Biochemist: The site on 50S ribosomal protein L29 from Thermococcus is a helical surface where valines, leucines and a histidine lie among lysines and glutamates. How does a nanobody cover the greasy parts while accommodating the polar ones?

The target is: MENLKLIQKKLEVVKKHKELLMLEEAKLIRMMYQRKAGVSKKLAVVKREKFMALAQEAKLLRILKQNGYPAV

The starting nanobody is: QVQLQESGGGLVQPGGSLRLSCAASGFTSDSYYMSWVRQAPGEGREWVSSIRWSSGTTYYADSVKGRFTIARDNVKNTLYLLMDSLKSDDTAVYYCARFDLREAEISWGQGTQVTVSS

Predicted structure:
Amino acid sequence: MENLKLIQKKLEVVKKHKELLMLEEAKLIRMMYQRKAGVSKKLAVVKREKFMALAQEAKLLRILKQNGYPAV
Amino acid sequence: QVQLQESGGGLVQPGGSLRLSCAASGFTSDSYYMSWVRQAPGEGREWVSSIRWSSGTTYYADSVKGRFTIARDNVKNTLYLLMDSLKSDDTAVYYCARFDLREAEISWGQGTQVTVSS
């Protein structure tokens, strides 16, 4: 059973990196429309990392919800 | 197990500079982010900067952009934060954190105190 304060700290880090990845994804999509080279490989990495962060966020939110903590 | 140890904090005057270090050990993956997070007395934690270890891609909070530089040394497994043009608002305990996307692991250091005061 993990410490709930530690889970909240982990969630803060995961949410921040999810936000950073979403912003980077939007930037890379704009660069693709500008036909800049090398963007599709970078975009694939960022999309994969974004999905990993979303999965971790959902897991941590479920743990908090199951222990009576608000999801926010 | 992952171990993170910060150093380099201290007392500086406004406008001064410091370099923080975070020595990392106990892991074999390169698929992670390293971050600096700070906490001032009586306040919540504030994310400062991150680096994607594999590519060197860097990210900064607006409050430190242009003044702070995050850097890595792959040979020494060390993360740096170069802080210039320090202000009183930068006074905080600075923590090093490692976020491993594949292992779903987040590790934290013990922190190093930075005090900006005349």

Structural biologist: All structures and binding changes here are computed predictions, not laboratory measurements. Numbering runs sequentially along each chain, not by an antibody scheme.

At the start, target H17 is surrounded by binder Y33 and S35 from CDR1, S50 from CDR2 and F99 from CDR3. Binder R52 forms salt bridges with target E24 and E49. The framework takes part too: R45 pairs with target E12, W47 rests on target K16 and L20, and W108 on target K9 and V13.

Biochemist: The first candidate is Y59F/I106V. Does binding go up, down or stay flat?

Structural biologist: Up, in the prediction, so it becomes the incumbent, the design that further swaps build on. In CDR2, removing the hydroxyl at 59 gives up the hydrogen bond and packing with target E24, while the ring stays on L20. In CDR3, the smaller valine still touches target K10 and V13. The contacts offer no clear explanation, and neither swap can take the credit alone.

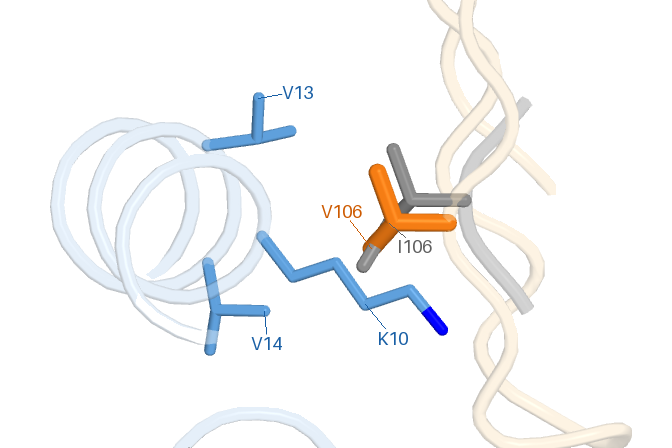
I106V beside target K10, V13 and V14, with the old side chain gray, the new one orange and target residues blue. Only one of the repeated predictions is pictured each time, with dashes for its possible hydrogen bonds; some don't hold up in repeat predictions, and the text doesn't count them.

Biochemist: In what direction, if any, would S35I/F99M move binding?

Structural biologist: Steeply downward, by prediction. Binder S35 hydrogen-bonds to target H17, and binder F99 covers target V13, V14, H17 and A53. The candidate removes both a hydroxyl and a ring from around the histidine and cannot be placed reliably. Either loss could be responsible.

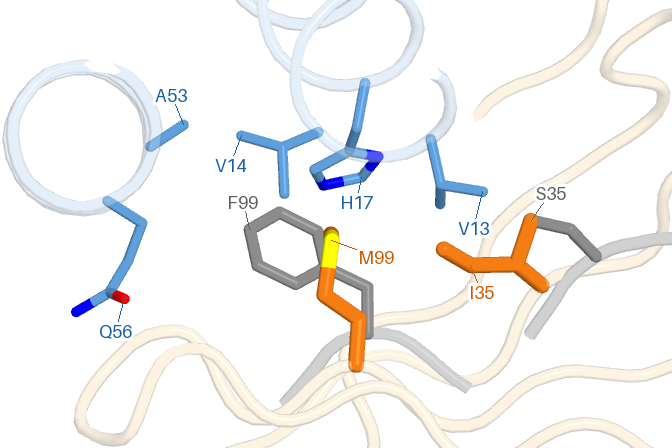
S35I/F99M with target V13, V14, H17, A53 and Q56.

Biochemist: Rank F59K against the incumbent. Which binds more strongly?

Structural biologist: Neither; they look equivalent as modelled, and F59 stays. Lysine still lies against target L20, suggesting that its long hydrocarbon stem can stand in for the ring. A few contacts lapse elsewhere, including the hydrogen bond from binder S35 to target H17, without evident cost.

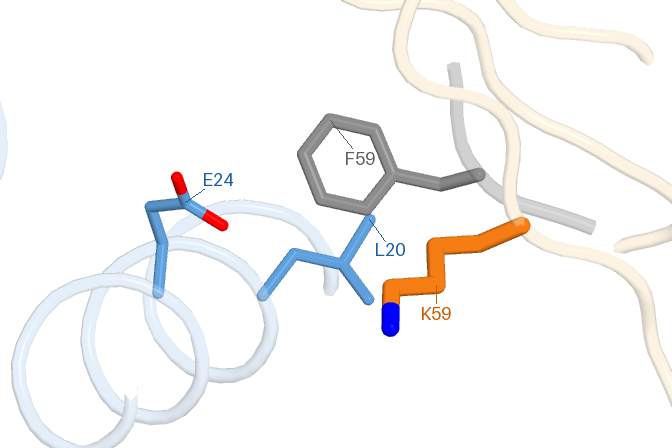
F59K with target L20 and E24.

Biochemist: Is F59I a gain-of-affinity swap?

Structural biologist: No, predicted affinity drops sharply. Phenylalanine rests on target L20, whereas the isoleucine version finds no dependable binding arrangement. Since lysine is tolerated, greasiness alone seems not to be the requirement. Isoleucine's shorter reach, or its branching next to the backbone, may fit poorly.

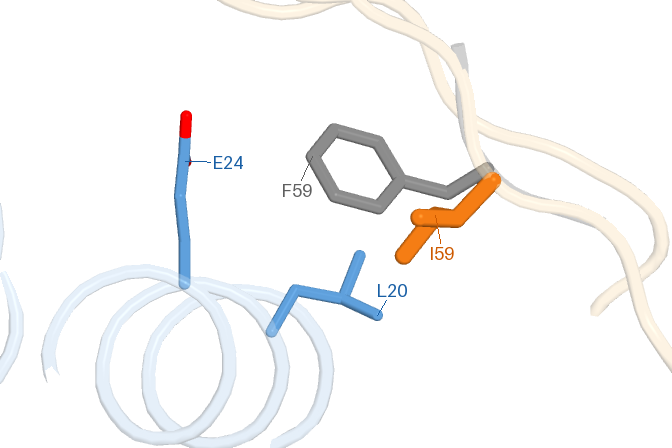
F59I laid onto the incumbent's pose, near target L20 and E24.

Biochemist: Up, down or flat for F99I?

Structural biologist: Flat, as computed, so F99 remains. Isoleucine keeps target V13 and H17 but lets go of V14 and A53. Nearby CDR3 contacts shift, with binder R102 reaching target M52 and binder A104 reaching target Q56. Apparently an aliphatic side chain can cover enough of this patch.

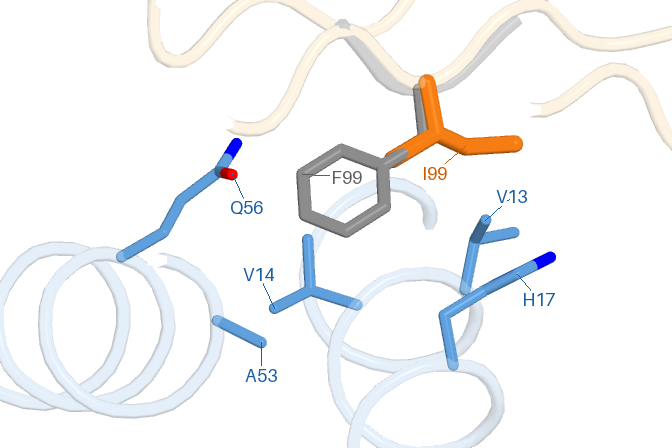
F99I among target V13, V14, H17, A53 and Q56.

Biochemist: Which way, if any, would S50Y move binding?

Structural biologist: Far downward, in the prediction. The small serine both touches target H17 and hydrogen-bonds to it; with tyrosine, no convincing complex emerges. Tyrosine has a hydroxyl too, but carries it much farther out, on a ring that probably has no room here.

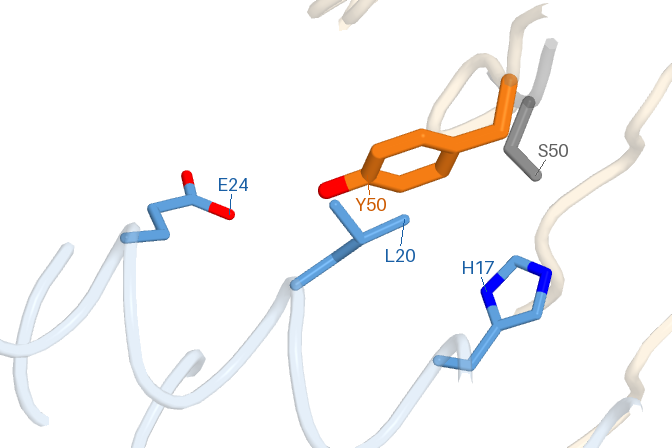
S50Y with target H17, L20 and E24.

Biochemist: Which binds more strongly, Y33T or the incumbent?

Structural biologist: The incumbent, by a wide predicted margin. Binder Y33 lies against target H17 and L21 while hydrogen-bonding to target E49. Threonine is presumably too short to do both jobs, and the candidate's position on the target becomes uncertain.

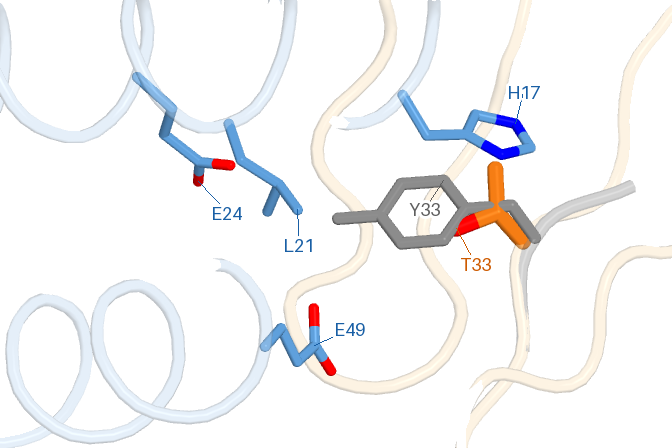
Y33T with target H17, L21, E24 and E49.

Biochemist: Does Y33I gain affinity?

Structural biologist: No, modelled affinity falls a long way. Isoleucine retains the contacts with target H17 and L21 but cannot hydrogen-bond to E49, and binder L101 comes away from target M52 and A53. Hydrophobic contact at 33 therefore seems insufficient without tyrosine's ring, its hydroxyl or both.

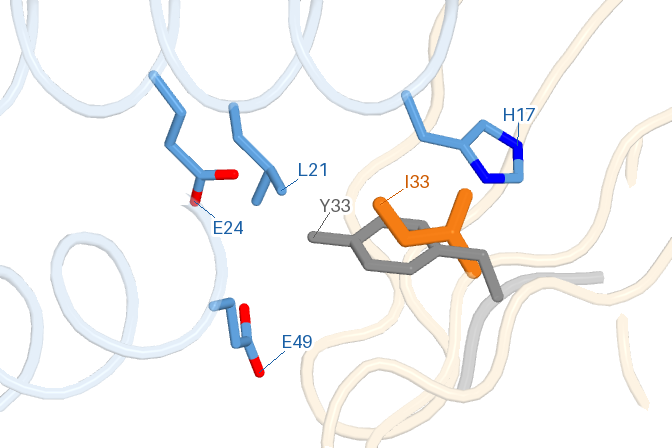
Y33I beside target H17, L21, E24 and E49.

Biochemist: Does T57D send binding up, down or leave it flat?

Structural biologist: Up, by prediction, and D57 joins F59 and V106 in the incumbent. Threonine at this CDR2 position only grazes target E24. Aspartate forms a salt bridge with target K42, although it also puts a negative charge near E24. The attraction plausibly outweighs that repulsion, and binder F59 now touches target E24 as well.

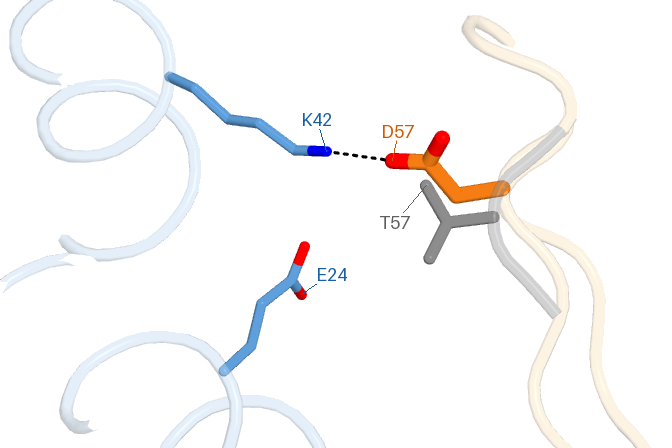
T57D with target E24 and K42.

Biochemist: In what direction, if any, does F59G take binding?

Structural biologist: Sharply downward, as modelled. The ring spans target L20 and E24, and glycine leaves nothing to cover them. No trustworthy placement results, probably because that packing is gone, though a more flexible backbone may contribute.

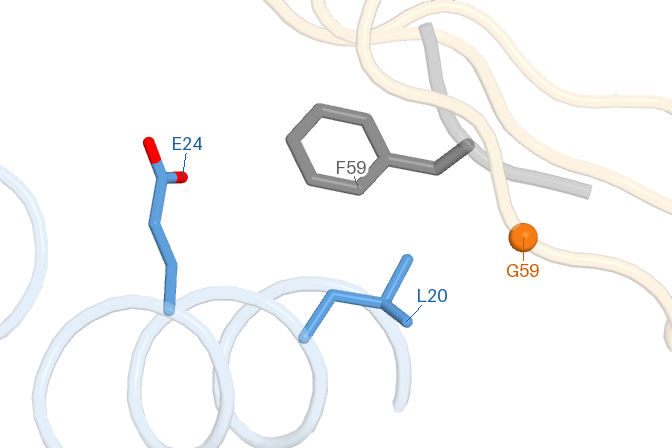
F59G near target L20 and E24.

Biochemist: How does Y33L rank against the incumbent?

Structural biologist: The incumbent is expected to bind far more strongly. Its Y33 contacts target H17 and E49 and hydrogen-bonds to the latter, while the leucine version has no settled placement. Leucine supplies bulk but neither a flat ring nor a polar tip, which fits the reading from isoleucine.

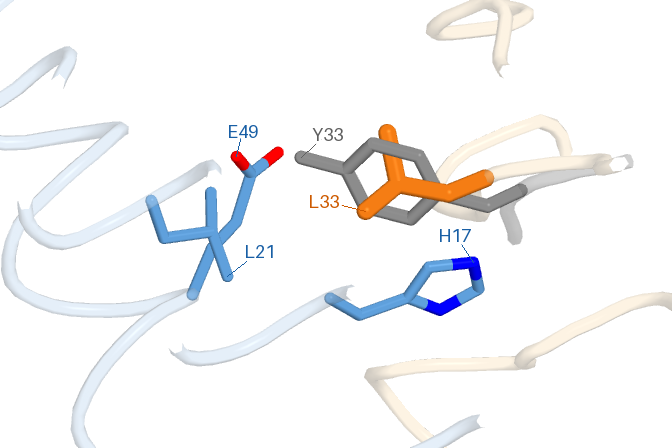
Y33L with target H17, L21 and E49.

Biochemist: Is R52F an affinity gain?

Structural biologist: No, it is a large predicted loss. In CDR2, R52 bridges target E24 and E49, despite lying near the positive target K42. Phenylalanine cannot pair with either carboxylate, a likely reason why this candidate cannot be positioned with confidence.

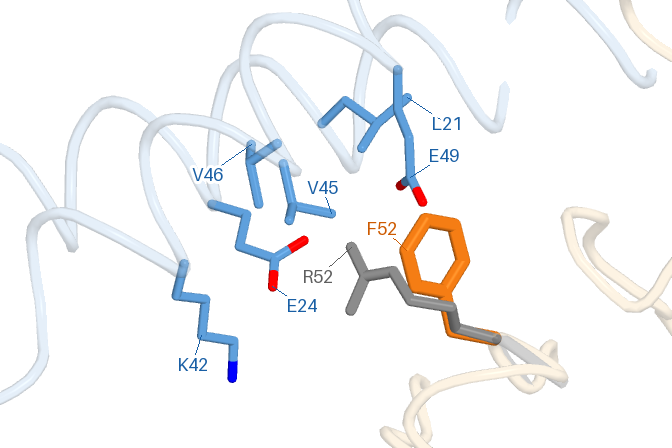
R52F laid onto the incumbent's pose, with target L21, E24, K42, V45, V46 and E49.

Biochemist: Up, down or flat for S35R/R52W?

Structural biologist: Down, and far down, in the prediction. The nanobody sits differently on the target. Binder R35 pairs with target E49 and touches target M52, replacing the serine's hydrogen bond to H17. Binder W52 lies on target H17, and the old arginine's two salt bridges are gone. The new contacts apparently fail to compensate, though the swaps' effects cannot be separated.

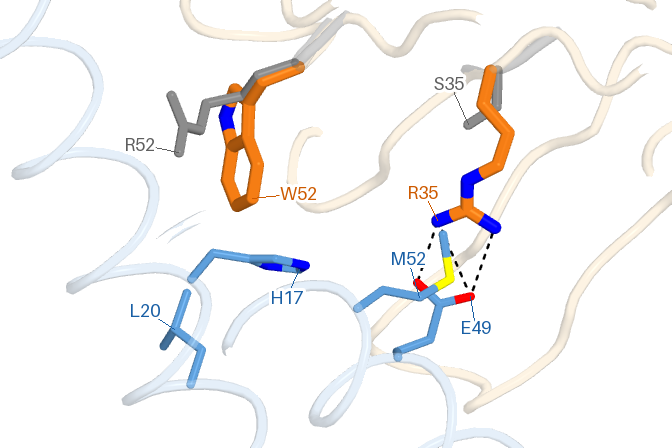
S35R/R52W with the old binder laid onto the new pose, near target H17, L20, E49 and M52.

Biochemist: Which way, if any, does R52G/V106Y shift binding?

Structural biologist: Strongly downward, as computed, with no reliable complex to inspect. Glycine removes the salt bridges to target E24 and E49, while tyrosine adds bulk where valine meets target K10 and V13. Losing the arginine could be enough, given R52F, so this says little about tyrosine at 106.

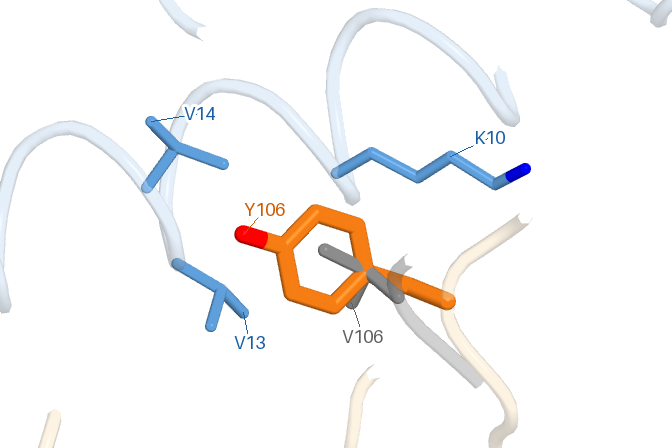
V106Y laid onto the incumbent's pose, beside target K10, V13 and V14.

Biochemist: Between F59V and the incumbent, which is stronger?

Structural biologist: The incumbent, by prediction, although the drop is less severe than with isoleucine or glycine. Valine keeps target L20 but loses E24. Binder Y33 also loses target E49, and binder W47 leaves target L20. Short reach may again matter, but the contacts do not explain why valine suffers less than isoleucine.

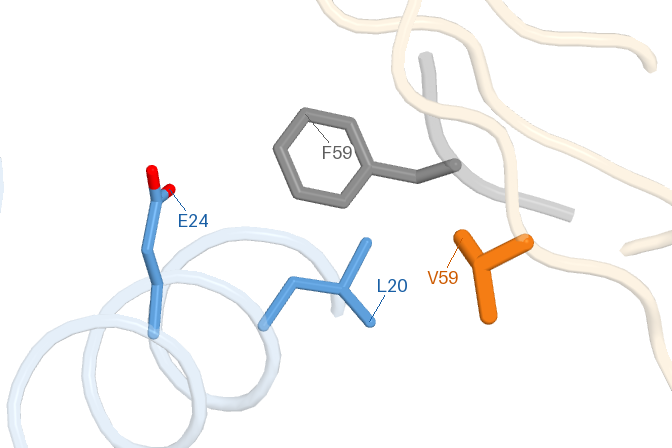
F59V with target L20 and E24.

Biochemist: Is F99Y a gain-of-affinity swap?

Structural biologist: Yes, predicted affinity improves, and Y99 enters the incumbent. The ring keeps target V13, V14 and H17 and gives up A53, with no hydrogen bond evident for its new hydroxyl. Meanwhile binder Y33 switches its hydrogen bond from target E49 to E24 and settles against L20 and L21. The benefit may be indirect, through that rearrangement.

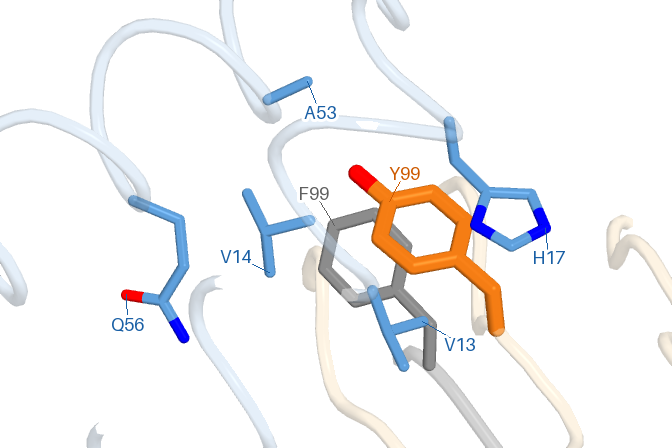
F99Y among target V13, V14, H17, A53 and Q56.

Biochemist: With S50M/A104L, is binding up, down or flat?

Structural biologist: Down heavily, as modelled. Methionine touches target H17 and L20 but forfeits serine's hydrogen bond to H17. In CDR3, leucine keeps target M52 and the backbone hydrogen bond to target Q56, but loses alanine's packing against Q56. Binder Y33 also returns to target E49, leaving L20, L21 and E24. Trouble from enlarging position 50 would fit S50Y, but either swap may contribute.

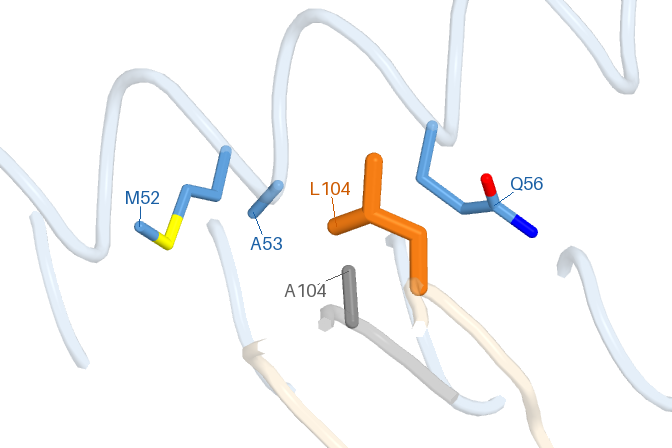
A104L with target M52, A53 and Q56.

Biochemist: In what direction, if any, would Y33N/Y99M move binding?

Structural biologist: Far downward, by prediction, and the bound arrangement becomes uncertain. Both tyrosines touch target H17, with Y33 also reaching target L20, L21 and E24, and Y99 covering target V13 and V14. The other swaps at 33 suggest that asparagine could account for the loss; methionine at 99 is never examined alone.

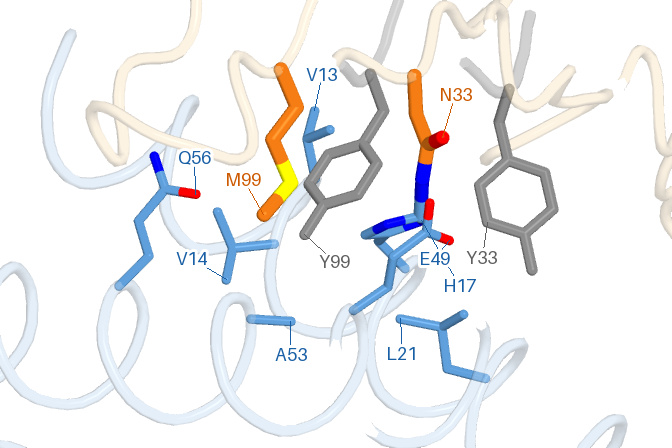
Y33N/Y99M with target V13, V14, H17, L21 and E49.

Biochemist: Which design comes out best overall?

Structural biologist: The one carrying T57D/Y59F/F99Y/I106V, which is predicted to bind far better than the starting nanobody, with a confidently modelled interface.

Its sequence is: QVQLQESGGGLVQPGGSLRLSCAASGFTSDSYYMSWVRQAPGEGREWVSSIRWSSGDTFYADSVKGRFTIARDNVKNTLYLLMDSLKSDDTAVYYCARYDLREAEVSWGQGTQVTVSS

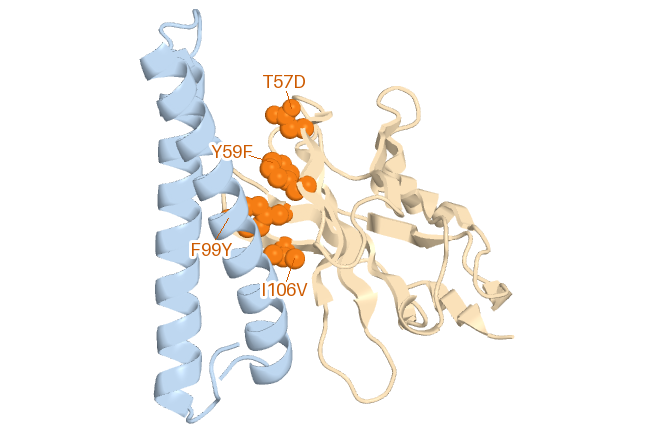
The whole final complex, with the target pale blue, the binder pale orange and side chains that differ from the start as orange spheres.

Biochemist: What does this target want from a binder, then?

Structural biologist: The predictions favor enclosing target H17 with tyrosines at binder 33 and 99 and small, hydrogen-bonding serines at 35 and 50, although 35 is only changed in pairs. Those rings also cover the neighboring valines and leucines. Position 99 has some latitude, since isoleucine matches phenylalanine there.

For the charged surface, they favor arginine at binder 52, between target E24 and E49. They also favor aspartate at 57, although its salt bridge to target K42 is not evident in the final complex. Binder 59 seems to need reach over target L20, from phenylalanine or a lysine stem. Valine at 106 fits against target K10 and V13, but its benefit is not separated from that of F59. Framework R45, W47 and W108 and CDR3 L101, A104 and E105 complete the interface, the last pairing with target K10.

The predictions argue against smaller or aliphatic replacements at binder 33, bulk at 50, loss of the positive charge at 52, and glycine or beta-branched residues at 59.